# Substitutions in a minibinder against a gammaproteobacterial DNA repair protein

The surface covered by this binder was formed by two helices of the target and the loops that follow them, a patch of aliphatic side chains bordered by charged ones. The target was a DNA repair protein from Gammaproteobacteria, possibly a single domain of it, and the binder was a helical minibinder of 78 residues.

Target sequence: MESQLTASEVFSNPTTVKQYCQLQISLERDEHFCCLFLNTRHSLISFERLFRGTVDGASVYPRVVVRRCLELNASAVIFTHNHPSGIAEPSRDDATITRRLKDALALIDVRVLDHIVVGTGGTTSMAEQGLL

Starting binder: QSPVLRRAKRAYQDVLELIVIAGEEHQRVKRRAPKRERGRRRTLLRLIEKAKRAGKEHEATYRRVVAEEEERQRRKKQ

All structures and outcomes here were computed, and none was tested by experiment. Each step was made on the running best and compared with it.

## 1. p.Asp14Ser

Asp14, in the binder's first helix, formed a salt bridge with target Arg100. The p.Asp14Ser variant was predicted to be far less able to bind, and it was set aside. It could not be placed on the target with confidence. Serine is short and uncharged, so the lost charge pair was the likely cause.

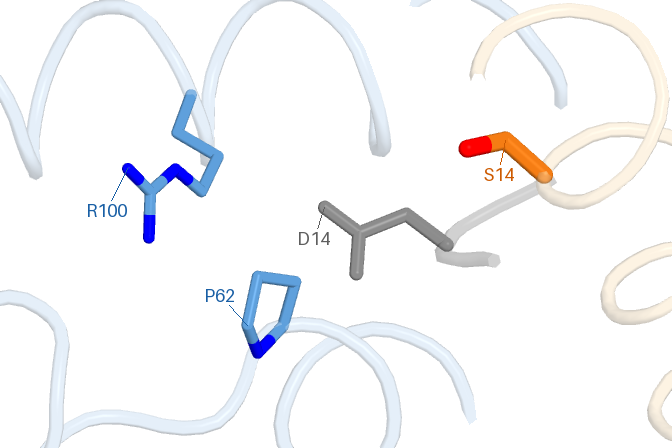
The p.Asp14Ser site beside target Pro62 and Arg100, with the old side chain gray, the new one orange and target residues blue. In every panel, a dashed line is a polar contact in that particular model; the discussion ignores those that don't recur across predictions.

## 2. p.Val15Tyr

Binder Val15, in the first helix, only grazed target Leu107. With p.Val15Tyr, much of the predicted affinity was lost, and valine stayed. No reliable binding mode emerged, perhaps because an aromatic ring needed more room than this position offered.

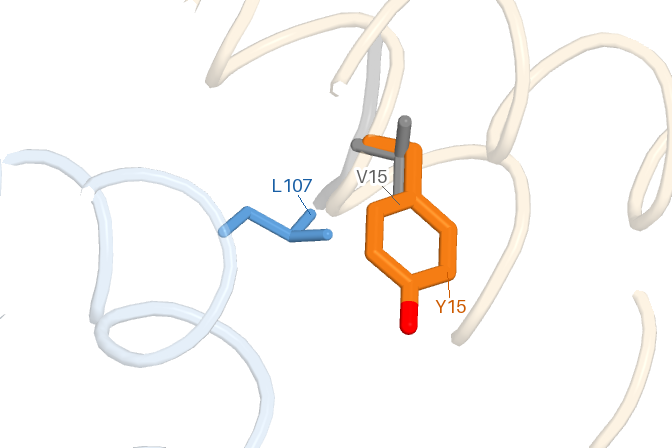
The p.Val15Tyr site with target Leu107.

## 3. p.Arg7Glu

Arg7, early in the binder's first helix, had no lasting contact with the target. According to the prediction, p.Arg7Glu made the binder better at holding the target, and it became the running best. Glutamate made no lasting contact either, so contacts did not explain the gain. The charge reversal may have suited the nearby target arginines at longer range.

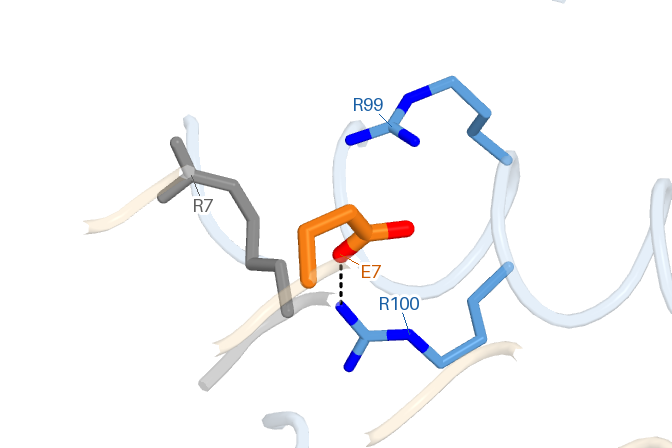
The p.Arg7Glu site with target Arg99 and Arg100.

## 4. p.Arg10Ala

One helical turn along, binder Arg10 lay against target Arg100, bringing two positive charges together. The p.Arg10Ala variant was expected to bind better and was carried forward along with Glu7.

Alanine only brushed Arg100. Binder Glu17 gained a salt bridge with target Arg63, while binder Leu18 and Glu25 lost their packing against target Ala104 and Glu71, respectively. Relief of charge repulsion probably outweighed those losses.

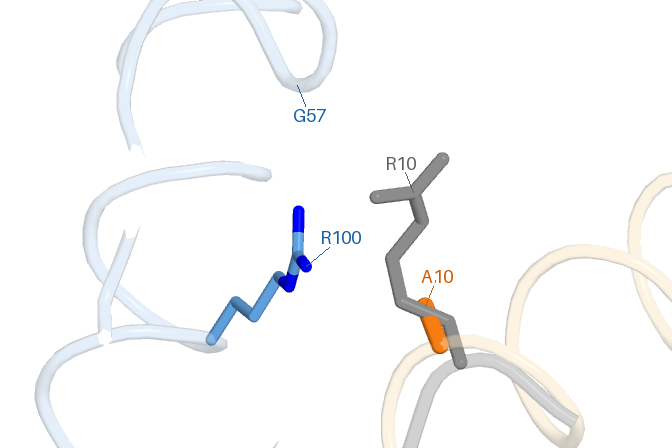
The p.Arg10Ala site with target Gly57 and Arg100.

## 5. p.Val15Tyr

In the running best, binder Val15 now rested against target Leu107. As a result of p.Val15Tyr, computed affinity fell sharply, and the substitution was dropped. Once again the model found no dependable placement. The same result in two backgrounds suggested that tyrosine was too bulky here.

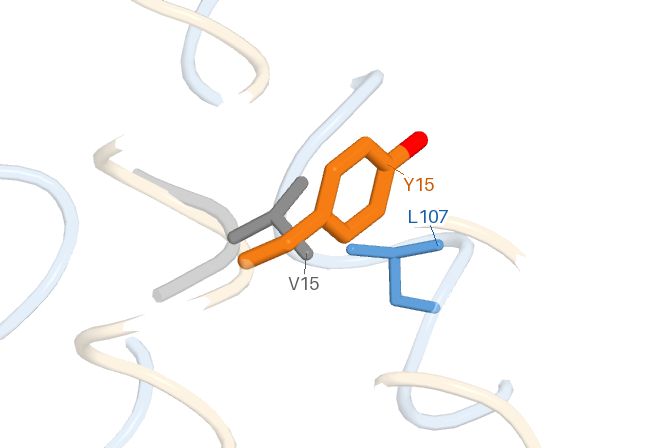
The p.Val15Tyr site beside target Leu107.

## 6. p.Leu44Tyr

Leu44, in the binder's second helix, made marginal contact with target Leu70. The prediction had p.Leu44Tyr holding the target far less well, so leucine was kept.

Tyrosine packed against Leu70 and hydrogen-bonded to its backbone. However, binder Arg40 lost its hydrogen bond and packing with target Asn73, and binder Leu47 came away from target Asp109. The ring seemed to make its own contacts at its neighbors' expense.

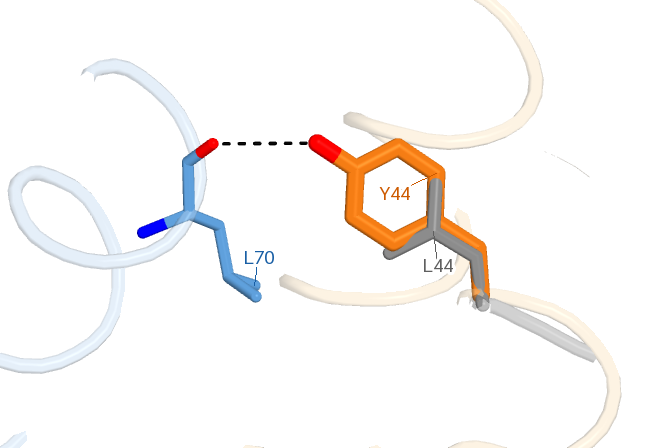
The p.Leu44Tyr site with target Leu70.

## 7. p.Glu24Ser/p.Leu44Glu

Glu24, in the binder's first helix, formed a salt bridge with target Arg67, and binder Leu44 sat at the edge of target Leu70. The double variant was predicted to be much less able to bind and was discarded. It had no trustworthy bound arrangement. Removing a charge pair or placing a carboxylate beside a leucine could each have hurt, and the two effects could not be separated.

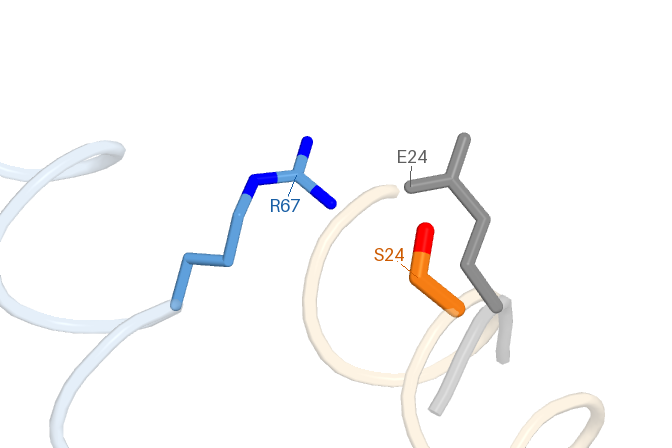
The p.Glu24Ser site with target Arg67, with the variant laid onto the earlier design's pose.

## 8. p.Ala10Val

Binder Ala10 lightly touched target Arg100. With p.Ala10Val, predicted affinity was neither gained nor lost, and alanine remained. Valine packed against Arg100, but binder Asp14 lost its contact with target Pro62. Both small neutral residues served about equally, consistent with the gain in step 4 coming from removal of the arginine.

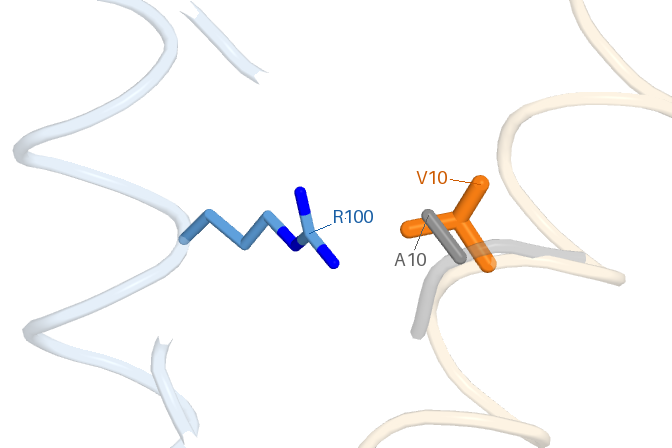
The p.Ala10Val site with target Arg100.

## 9. p.Arg28Ser

Arg28, farther along the binder's first helix, just reached target Glu71. According to the prediction, p.Arg28Ser made the binder no better or worse at holding the target, and it was not adopted. Serine had no persistent contact, which suggested that the original touch had contributed little.

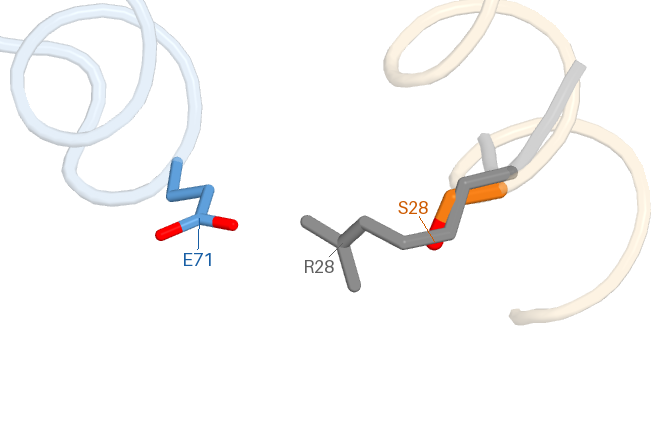
The p.Arg28Ser site with target Glu71.

## 10. p.Arg46Gly/p.Leu47Asp

In the binder's second helix, Arg46 formed a salt bridge with target Asp109, and Leu47 packed against target Ile108 and Asp109. The double variant was expected to bind about as well as the running best, which stayed unchanged.

Glycine made no stable contact, while aspartate still lay against Ile108 and brought its negative charge close to Asp109. The contacts did not explain why this was tolerated. Binder Lys50, which also paired with Asp109, may have been sufficient.

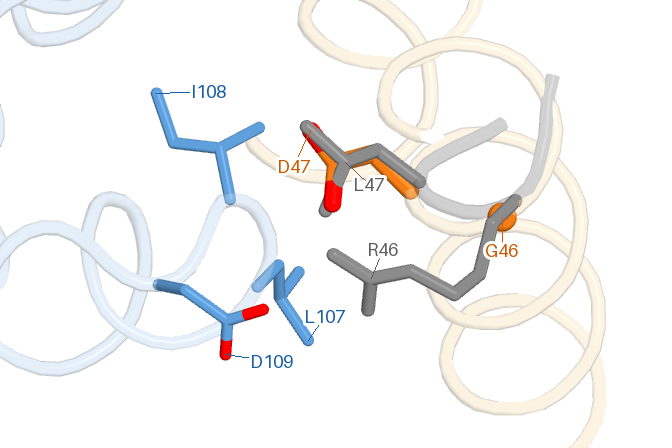
The p.Arg46Gly/p.Leu47Asp sites with target Leu107, Ile108 and Asp109.

## 11. p.Lys50Phe

Lys50, in the binder's second helix, hydrogen-bonded to the backbone of target Ala106, packed against target Leu107 and formed a salt bridge with target Asp109. As a result of p.Lys50Phe, modelled affinity dropped steeply, and lysine was retained.

The variant could not be positioned with confidence. Phenylalanine offers a hydrophobic surface but no charge or side-chain hydrogen-bond donor, so it presumably could not replace lysine at the end of this target helix.

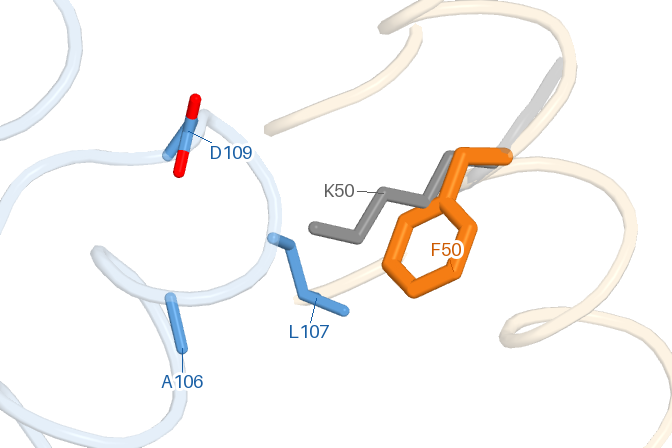
The p.Lys50Phe site with target Ala106, Leu107 and Asp109.

## 12. p.Glu24Trp/p.Arg40Lys

Binder Glu24 paired with target Arg67. Arg40, in the binder's second helix, hydrogen-bonded to the backbone of target Leu70 and to target Asn73, against which it also packed. The prediction made the double variant worse at holding the target, and it was not kept.

Lysine reproduced the arginine's contacts, whereas tryptophan found no steady partner. The missing salt bridge was the more natural suspect, as it was also removed in step 7, but position 24 was never changed alone.

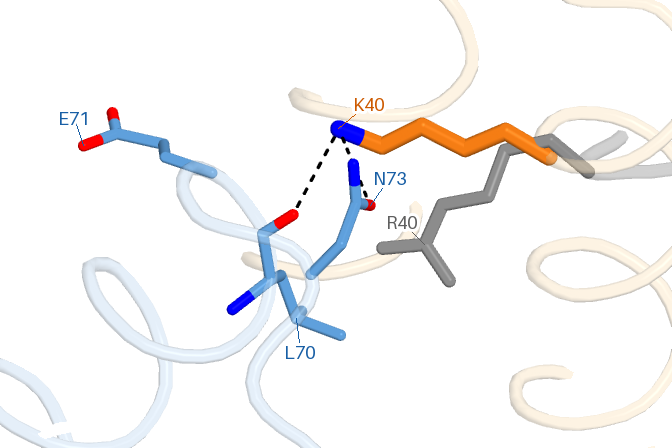
The p.Arg40Lys site with target Leu70, Glu71 and Asn73.

## 13. p.Leu18Ile/p.Ala67Val

Leu18, in the binder's first helix, packed against target Val66, Leu107 and Ile108. Binder Ala67, in the second helix, had no lasting target contact. The double variant was predicted to be better able to bind and became the running best.

Isoleucine kept Val66 and Leu107 and exchanged Ile108 for target Ala104, while binder Val67 stayed clear of the target. The differently branched side chain may have fitted the hydrophobic patch better, or valine may have acted within the binder. Neither substitution could be credited alone.

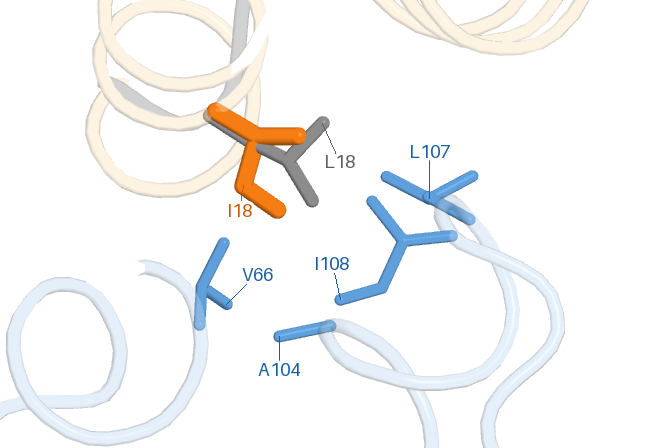
The p.Leu18Ile site with target Val66, Ala104, Leu107 and Ile108.

## 14. p.Leu44Tyr

Binder Leu44 still only skimmed target Leu70. With p.Leu44Tyr in this background, predicted affinity was lost, though by a smaller margin than in step 6, and leucine stayed. This time tyrosine also just skimmed Leu70, and the contacts offered no clear explanation. Taken together, the two results suggested that the ring was poorly accommodated.

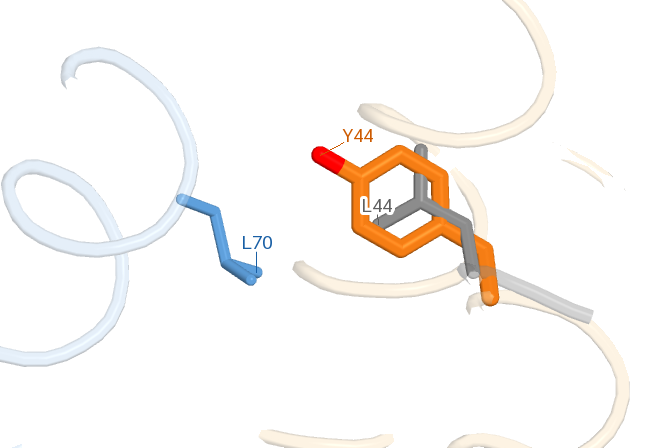
The p.Leu44Tyr site beside target Leu70.

## 15. p.Glu25Met

Glu25, in the binder's first helix, now packed against target Leu70 and Glu71. According to the prediction, p.Glu25Met left the binder's hold about the same, and it was not carried forward.

Methionine kept both contacts, and binder Arg28 gained a salt bridge with Glu71. Position 25 apparently contributed through packing, which either long side chain could supply, and the extra charge pair brought no evident net benefit.

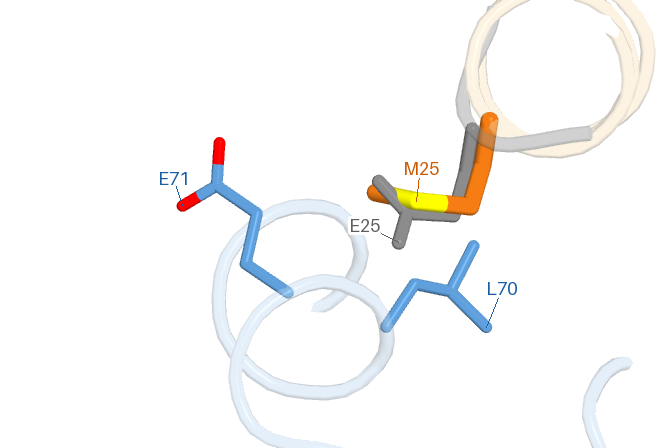
The p.Glu25Met site with target Leu70 and Glu71.

## 16. p.Leu47Arg

Binder Leu47 lay against target Ile108 and Asp109. The p.Leu47Arg variant was expected to be far less able to bind and was set aside.

Arginine packed against Ile108 and hydrogen-bonded to the backbones of target Ala74 and Ile108. Binder Lys50 gained packing against Asp109. Binder Arg40 gained a hydrogen bond to the backbone of target Glu71 but lost the one to target Asn73, and binder Ile21 came off target Val66.

Because aspartate had been tolerated here alongside Gly46, polarity alone was an unlikely cause. Arginine's length, or its positive charge among basic neighbors, may have shifted the binder out of register.

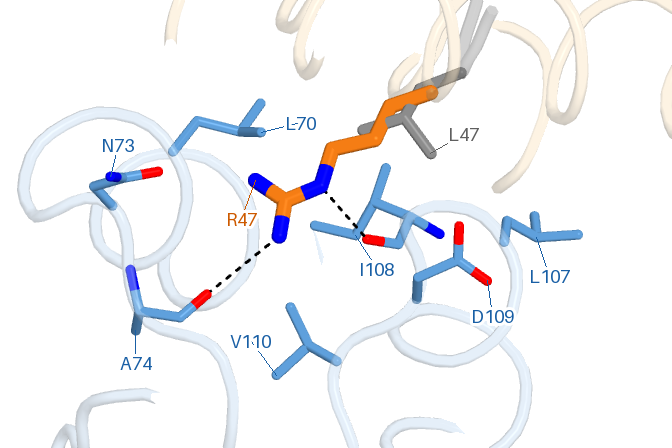
The p.Leu47Arg site with target Leu70, Asn73, Ala74, Leu107, Ile108, Asp109 and Val110.

## The final design

The best design overall came from step 13 and carried p.Arg7Glu/p.Arg10Ala/p.Leu18Ile/p.Ala67Val. It was predicted to bind far better than the starting design, with a confidently modelled interface.

Final binder: QSPVLREAKAAYQDVLEIIVIAGEEHQRVKRRAPKRERGRRRTLLRLIEKAKRAGKEHEATYRRVVVEEEERQRRKKQ

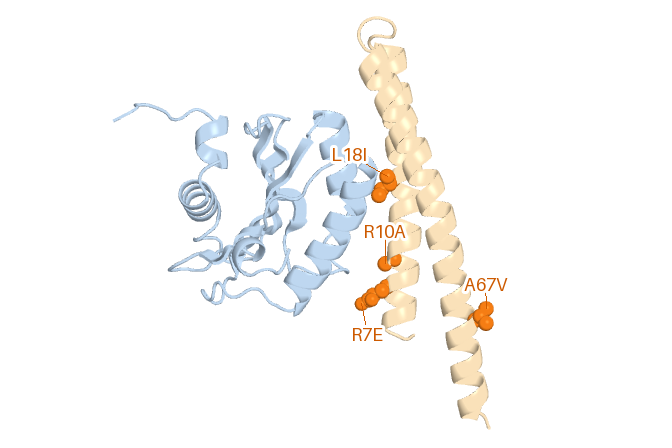
The whole final complex, with the target pale blue, the binder pale orange and the side chains that differ from the start as orange spheres.

## What this target wants from a binder

The predictions favored aliphatic side chains over the target's hydrophobic patch. Binder Ile18 and Ile21 covered target Val66, and binder Val15, Ile18 and Ala54 met target Leu107. Tyrosine was disfavored at binder positions 15 and 44, each in two backgrounds.

Along the target's arginines, the predictions favored acidic partners. The clearest case was binder Asp14 against target Arg100. Binder Glu17 against target Arg63 and binder Glu24 against target Arg67 fitted the pattern, though neither was tested alone. Near Arg100, arginine was best avoided in the binder, with glutamate preferred at position 7 and a small neutral residue at position 10.

At the target's loops, the predictions favored long, basic hydrogen-bond donors in particular places. Binder Lys50 engaged target Ala106 and Asp109 and could not be replaced by phenylalanine. Binder Arg40 engaged target Leu70 and Asn73, and its bond to Asn73 was lost in two of the much weaker predicted binders. Binder positions 25, 28 and 46 appeared more forgiving, as did 47 apart from arginine. New contacts at these edges brought no predicted gain when they displaced existing ones.